A phenylalanine on a loop is the landmark of this site, lying beside a largely hydrophobic helical surface. It belongs to the target, a carrier domain-containing protein, and the binder was a 122-residue nanobody.

Target sequence: MSLTHGKLIGYLRESLNIAHADSESELFSSGLLDSVSMVNLLAFVEQTTGLAIRAEDVTLENFDTPSRIIRFAEASA

Starting nanobody: EVQLQASGGGLVQAGGSLRLSCAASGSSFTILAMAWYRQSPGKERELVAKSLGGMISYADSVKGRFTISNDAAKNTVDLQMNSLKPEDTAVYYCNAAYRLRGVGFGDMDTVWGQGTQVTVSS

Predicted complex (target, then binder):
Amino acid sequence: MSLTHGKLIGYLRESLNIAHADSESELFSSGLLDSVSMVNLLAFVEQTTGLAIRAEDVTLENFDTPSRIIRFAEASA
Amino acid sequence: EVQLQASGGGLVQAGGSLRLSCAASGSSFTILAMAWYRQSPGKERELVAKSLGGMISYADSVKGRFTISNDAAKNTVDLQMNSLKPEDTAVYYCNAAYRLRGVGFGDMDTVWGQGTQVTVSS
């Protein structure tokens, strides 16, 4: 399965109640998501892509914006 | 069940330093995220610092003064607090997201530690 901007932004809006997120919104570093919501987002990425995300992969460079998450998922496929 | 034990609070003069520590204990668990919050009398509990994997974030009011660090092997997270101000006076709480079984992030639960008092005098 593939992770698209639409799926990711849809999840942020629908399940995590982030009404104004876009693909460059800083999710973790800005405080937009708390730790619980960020863990739920990582679980969503795993379910959608089938990837096993390791703790060492969870960096701001890979996960702090939707566009970085998409790039990570594509590079890991 | 996972339990958190916070320690390291105390009384310190403004400009001073303290180091808080939060240790997780229990049987067969994996820590996914850890965070420090604080609460002053009459105010809501607020985030101070959080850590998830290699991601770290701080409240604007403490950036440059506080440093969170974790030791995954010991399941601890510390908060080094430098250049303390009277407005940093609060009860500090640690919080963790963890899982008991499985892999990945899908089966997490959360737990709060007891608070530890930090008092900064002028």

All structures and binding effects here were computed by a model, and none was measured. Numbering runs sequentially along each chain, rather than by an antibody scheme. Every edit was made in the nanobody, and each mutant was compared with the parent sequence, meaning the best design up to that point.

## Mutant 1: G53A

G53A added a methyl group in CDR2, where the glycine only grazed the target's A55 and V58. Modeling suggested that the binder lost much of its affinity. No reliable pose emerged. The loop may need glycine's backbone freedom, especially as neighboring G54 hydrogen-bonded to the backbone of target V58.

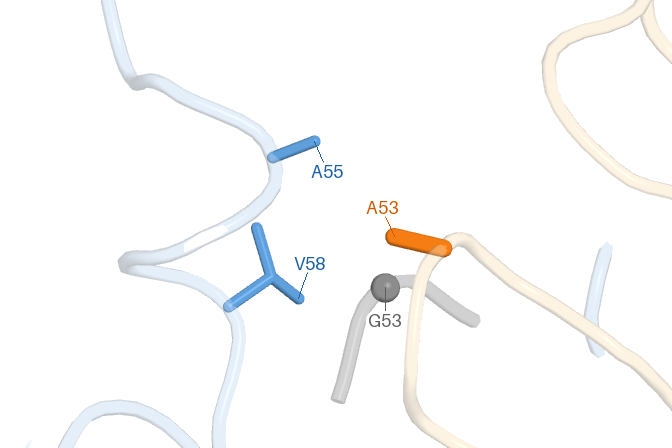
G53A near target A55 and V58, with the old residue in gray, the new one in orange and the target's residues in blue. Throughout, dashed lines are the polar contacts of just the one model drawn; the description keeps to bonds found in a majority of the models.

## Mutant 2: S57W

S57W replaced a CDR2 serine that rested against the landmark, target F28, and hydrogen-bonded to the backbone of target S29. Judged against the parent sequence, it made little difference to predicted binding. Tryptophan kept those contacts and reached target S30 and G31, while binder L52 lost touch with target V39. Covering more of this small-residue loop apparently offered little.

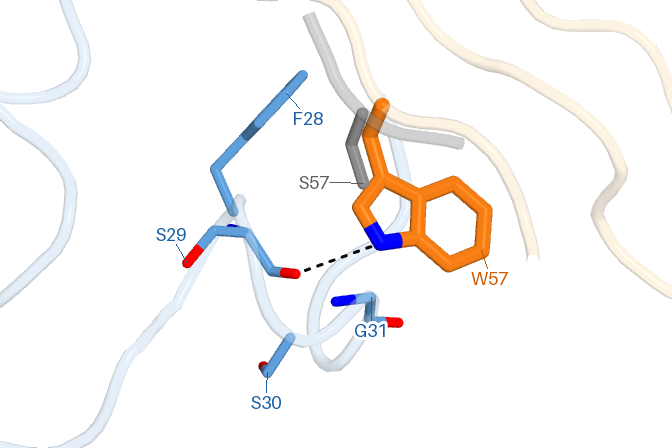
S57W beside target F28, S29, S30 and G31.

## Mutant 3: S57K

S57K put a long, charged side chain in place of the same serine on target F28 and S29. This binder was a predicted hit comparable to the parent sequence. Lysine touched the same loop residues as tryptophan and kept the hydrogen bond, although binder K50 lost its bond to target F28 and binder M55 left target M38. Position 57 seemed tolerant of both size and charge.

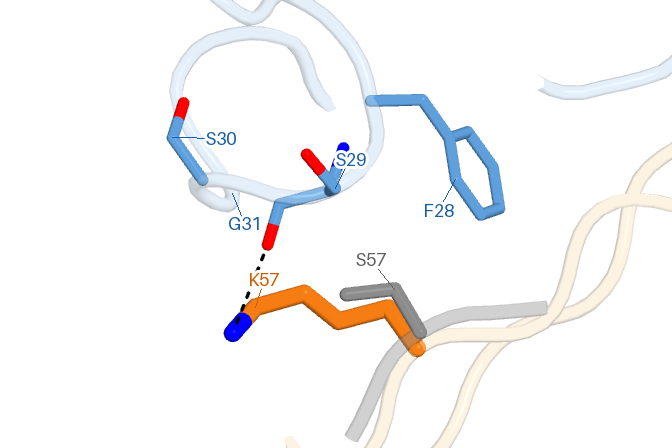
S57K beside target F28 through G31.

## Mutant 4: L52P

L52P changed a CDR2 leucine nestled among the target's F28, M38, V39, L42 and V58. For this binder, the edit was predicted to hinder binding severely. The complex could not be modeled with confidence. Proline lacks leucine's reach and constrains the backbone, and either could have mattered.

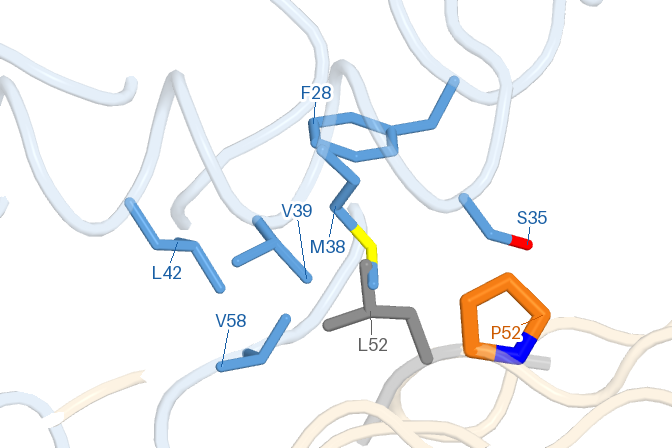
L52P with target F28, S35, M38, V39, L42 and V58.

## Mutant 5: L52D

L52D introduced a carboxylate where leucine had met that hydrophobic cluster. With this edit, the binder was expected to end up binding far worse. Again there was no dependable pose. Burying a charge among nonpolar side chains means giving up water with little in return, a likely cost here.

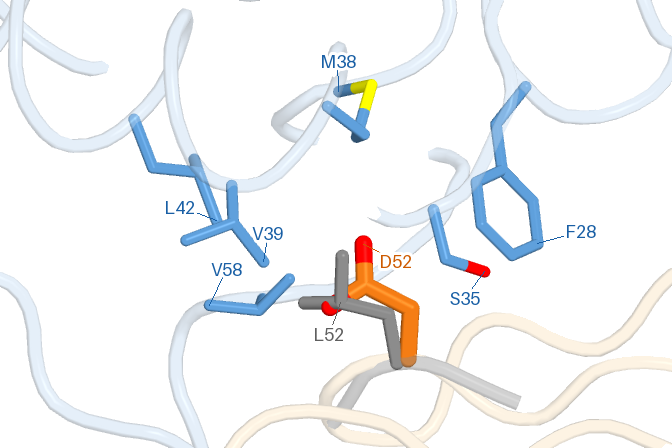
L52D laid onto the parent's pose, near target F28, M38, V39, L42 and V58.

## Mutant 6: L52T

L52T tried a small, uncharged residue in place of the leucine between target F28 and the helix carrying M38 and V39. The binder bearing it greatly underperformed the parent sequence in the predictions. It too lacked a trustworthy pose. Charge alone therefore could not explain this position's sensitivity, and threonine was probably too short and polar.

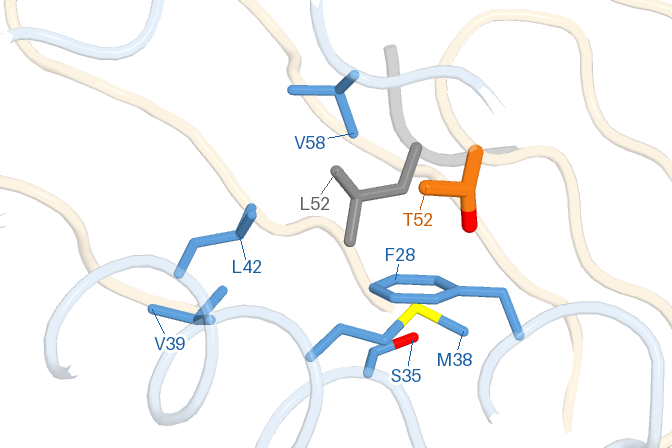
L52T among target F28, M38, V39, L42 and V58.

## Mutant 7: S51Y

S51Y enlarged a CDR2 serine that just brushed target F28. Modeling suggested that the binder lost affinity. With no convincing pose, the cause remained uncertain, but a bulky ring may have disturbed the flanking binder residues K50 and L52.

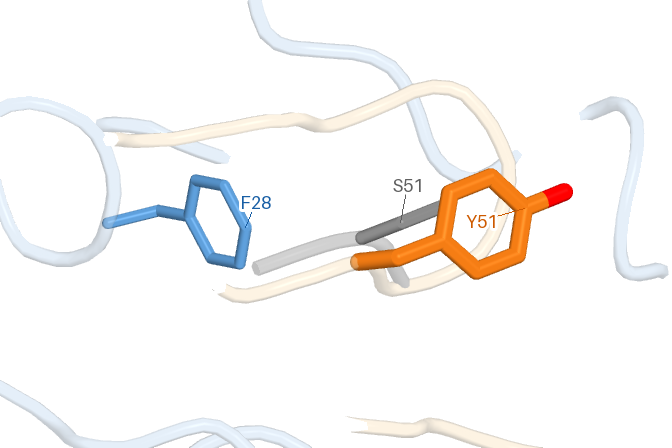
S51Y near target F28.

## Mutant 8: M108R

M108R replaced a CDR3 methionine lying against target V36 and V39. Relative to the parent sequence, predicted binding was essentially unchanged. Arginine kept V39, gave up V36, and both touched and hydrogen-bonded to target N40. The polar gain may simply have offset the nonpolar loss.

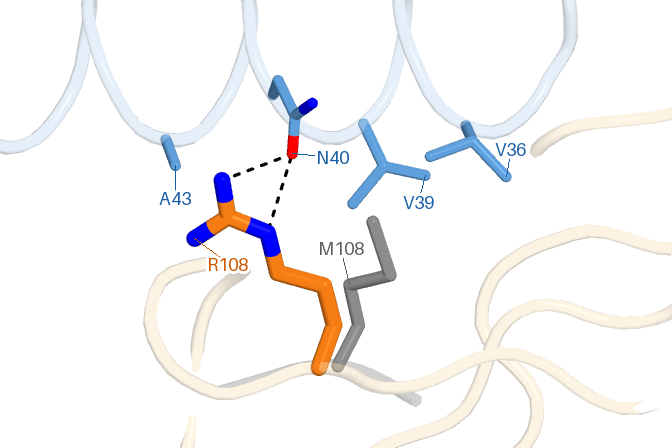
M108R with target V36, V39, N40 and A43.

## Mutant 9: F105L

F105L removed a CDR3 ring that contacted the target's V39, L42, A43, I53 and V58, while the residue's backbone hydrogen-bonded to target E46. The mutant was a much weaker predicted hit than the parent sequence. The model found no clear placement for it. Hydrophobicity alone seemed insufficient, and this broad patch may need a large, flat side chain.

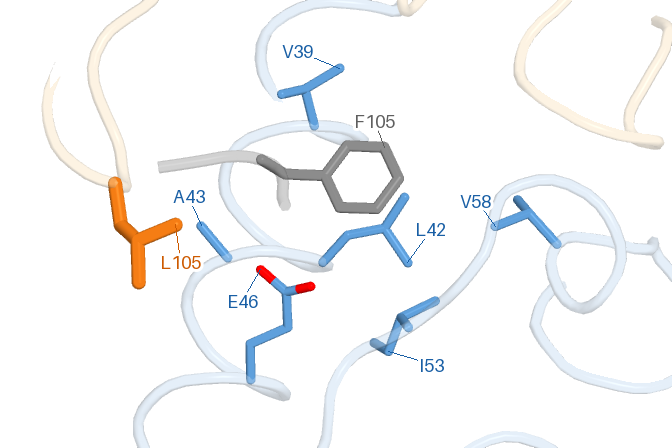
F105L laid onto the parent's pose, near target V39, L42, A43, E46, I53 and V58.

## Mutant 10: M55A

M55A shortened a CDR2 methionine that spanned the target's F28, M38, V58, T59 and L60. The edit was predicted to hinder binding. Alanine retained only L60, and the pose shifted. Binder K50 stopped packing against target F28, and binder L52 left target V39 and L42. New contacts, including a hydrogen bond from binder N95 to target S35, did not compensate. Methionine's length probably helped hold the nanobody in register.

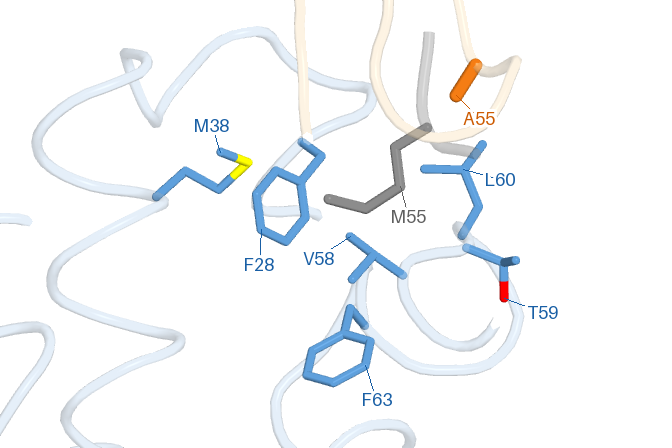
M55A with target F28, M38, V58, T59, L60 and F63.

## Mutant 11: A97V

A97V enlarged a CDR3 alanine that barely reached target V39. As for this edit, the binder ended up binding better in the model. Valine settled against target S35, V36 and V39, although binder L52 lost contact with target L42. The added methyl groups likely filled spare room against the helix. A97V was carried forward into the parent sequence.

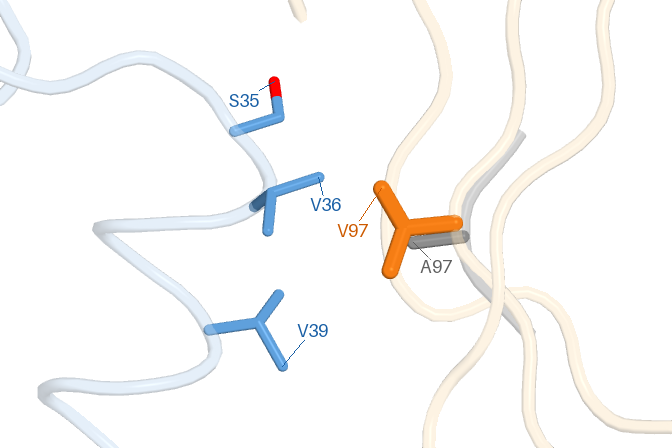
A97V against target S35, V36 and V39.

## Mutant 12: F105H

F105H substituted a smaller, polar ring for the phenylalanine on the patch around target L42 and I53. The binder bearing it was predicted to underperform the new parent sequence. Histidine made no lasting contact with the target. Aromatic character was apparently not enough without phenylalanine's size and nonpolar surface.

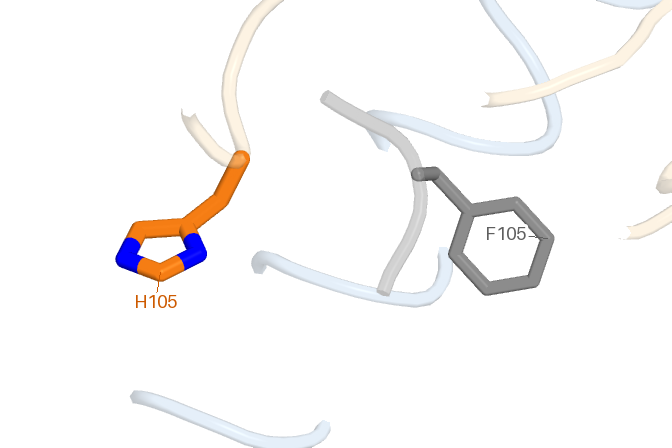
F105H with the parent laid onto the new pose, and no target residue close enough to draw.

## Mutant 13: L52F

L52F enlarged the leucine, which now touched target F28, M38 and V39. Modeling suggested a large loss of affinity. Phenylalanine kept those partners and added target L42 and V58, while binder F105 lost target V58 and leaned on E46. The contacts did not readily explain the drop, though the ring may have crowded a space suited to leucine.

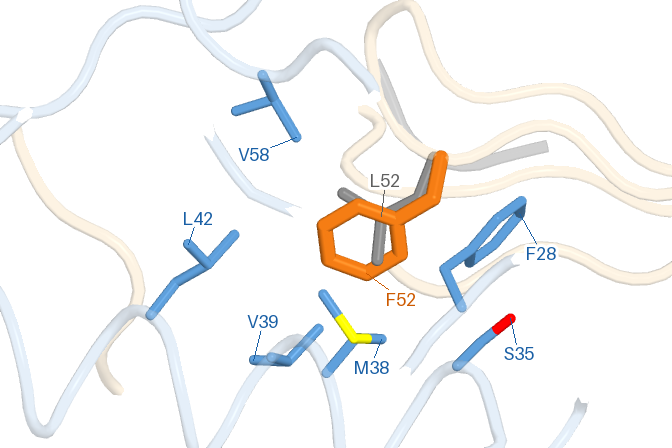
L52F among target F28, M38, V39, L42 and V58.

## Mutant 14: A35D

A35D changed a CDR1 alanine that had no consistent contact with the target. Judged against the parent sequence, it conferred greatly improved predicted binding. The binder's D35 hydrogen-bonded to the target's S35, and binder L52 now touched that serine too. Unlike the aspartate at position 52, this one had a hydroxyl-bearing partner, which probably helped anchor the helix. A35D joined A97V in the parent sequence.

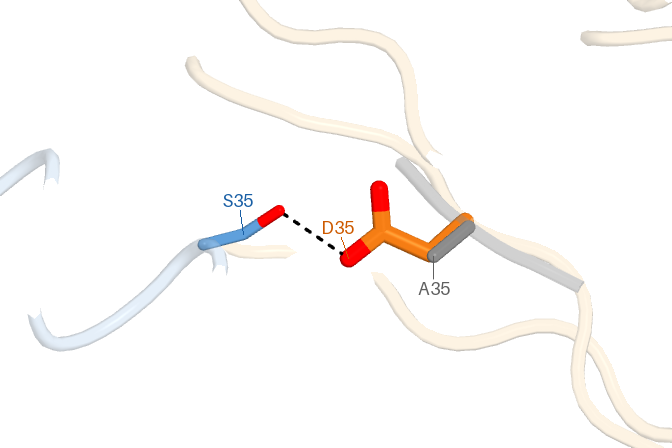
Binder edit A35D beside target S35.

## Mutant 15: L52F

L52F was tried on this updated parent, where leucine contacted target F28, S35, M38 and V39. The mutant was a far weaker predicted hit than the parent sequence. The ring again added target L42 and V58, this time with no losses elsewhere. Touching more residues did not mean fitting better, and excess bulk remained a plausible but unproven cause.

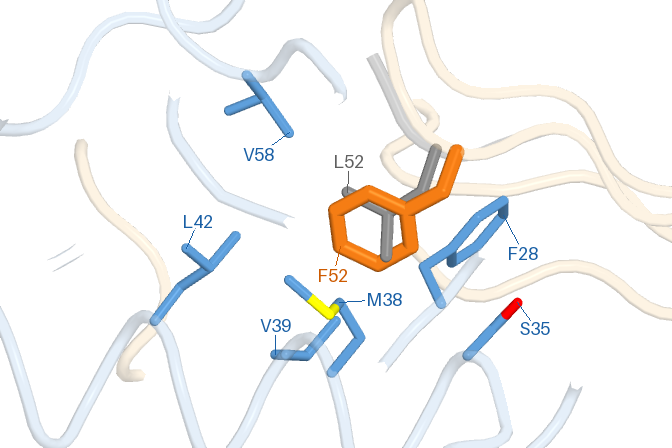
L52F with target F28, S35, M38, V39, L42 and V58.

## Mutant 16: M55S

M55S put a small polar residue where methionine stretched from target F28 and M38 to V58, T59 and L60. For this binder, the edit was expected to hinder binding greatly. The nanobody took a different pose, with serine touching target T59 and L60 and hydrogen-bonding to the L60 backbone. As with alanine, the missing hydrophobic reach was the likely problem.

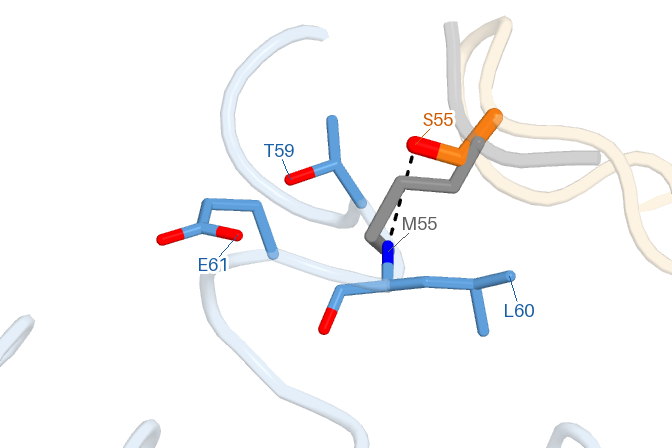
M55S near target T59, L60 and E61, with the parent laid onto the new pose.

## Mutant 17: F105I

F105I placed a branched aliphatic residue where phenylalanine covered target V39, L42, A43, I53 and V58. With it, the binder ended up binding worse in the model. Isoleucine reached only A43, and the backbone hydrogen bond to target E46 disappeared, while binder V97 picked up target V36. Like leucine and histidine, isoleucine seemed unable to cover the patch.

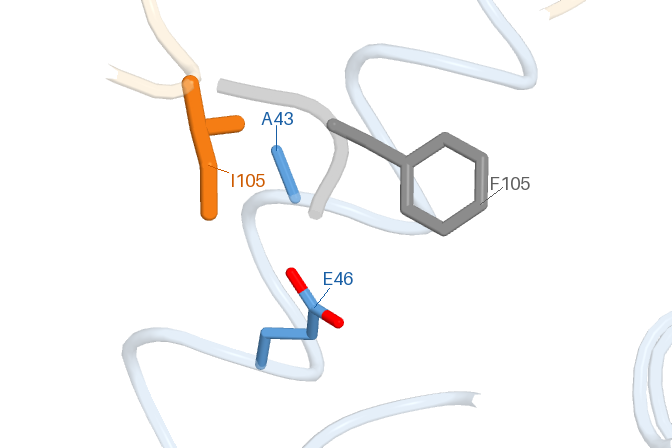
F105I near target A43 and E46, with the parent laid onto the new pose.

## Mutant 18: K50Y

K50Y replaced a CDR2 lysine that lay against target F28 and hydrogen-bonded to the backbones of target F28 and L33. The binder bearing it fell far short of the parent sequence in predicted binding. Tyrosine preserved those contacts, while binder L52 lost target S35 and binder V97 gained target V36. These small changes explained little. Lysine's positive charge may have suited the backbone carbonyls and nearby target D34 better than a neutral ring.

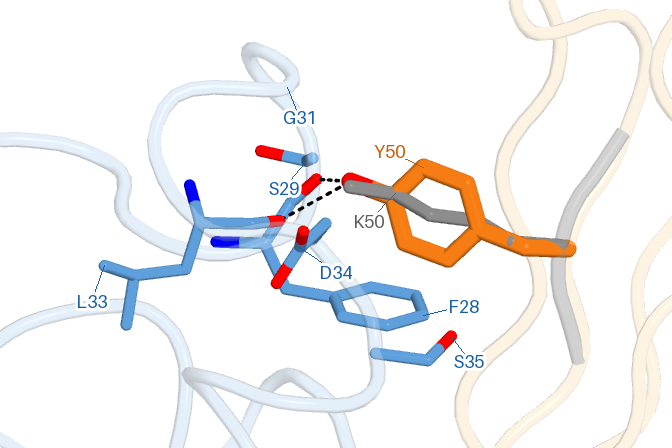
K50Y with target F28, S29, G31, L33, D34 and S35.

## What the target wants

The best design was A35D+A97V, which had a confidently modeled interface and was predicted to bind far better than the starting nanobody.

Final sequence: EVQLQASGGGLVQAGGSLRLSCAASGSSFTILAMDWYRQSPGKERELVAKSLGGMISYADSVKGRFTISNDAAKNTVDLQMNSLKPEDTAVYYCNAVYRLRGVGFGDMDTVWGQGTQVTVSS

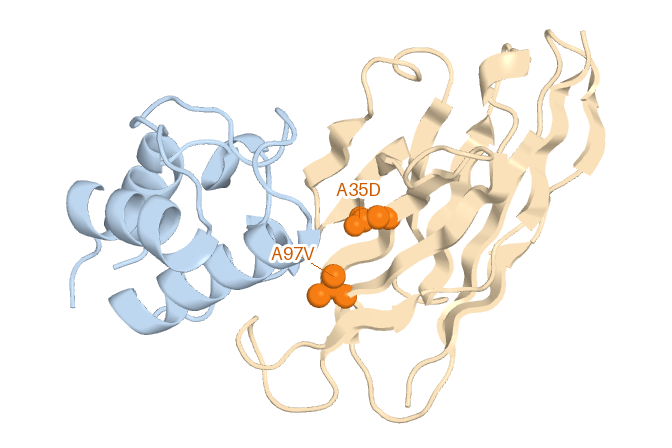
The final complex, with the target in pale blue, the binder in pale orange and the side chains changed by A35D+A97V as orange spheres.

The predictions favored a closely fitted hydrophobic core. In the binder, that meant leucine at 52 against target F28, M38 and V39, a long methionine at 55 bridging target F28 and L60, and phenylalanine at 105 over target L42, I53 and V58. Valine at 97 added modest bulk against target V39. For polar contacts, they favored aspartate at 35 facing the target's S35, and lysine at 50 engaging the backbone of the F28 loop. Binder positions 57 and 108 tolerated the substitutions tried without a predicted gain.

The predictions argued against enlarging binder G53 or S51, shortening M55, swapping K50 for tyrosine, or trading F105 for a smaller side chain. At position 52, they disfavored proline, polar residues and a larger ring alike. Extra contacts alone were a poor guide, and both predicted gains came from enlarging alanines that had scarcely engaged the target.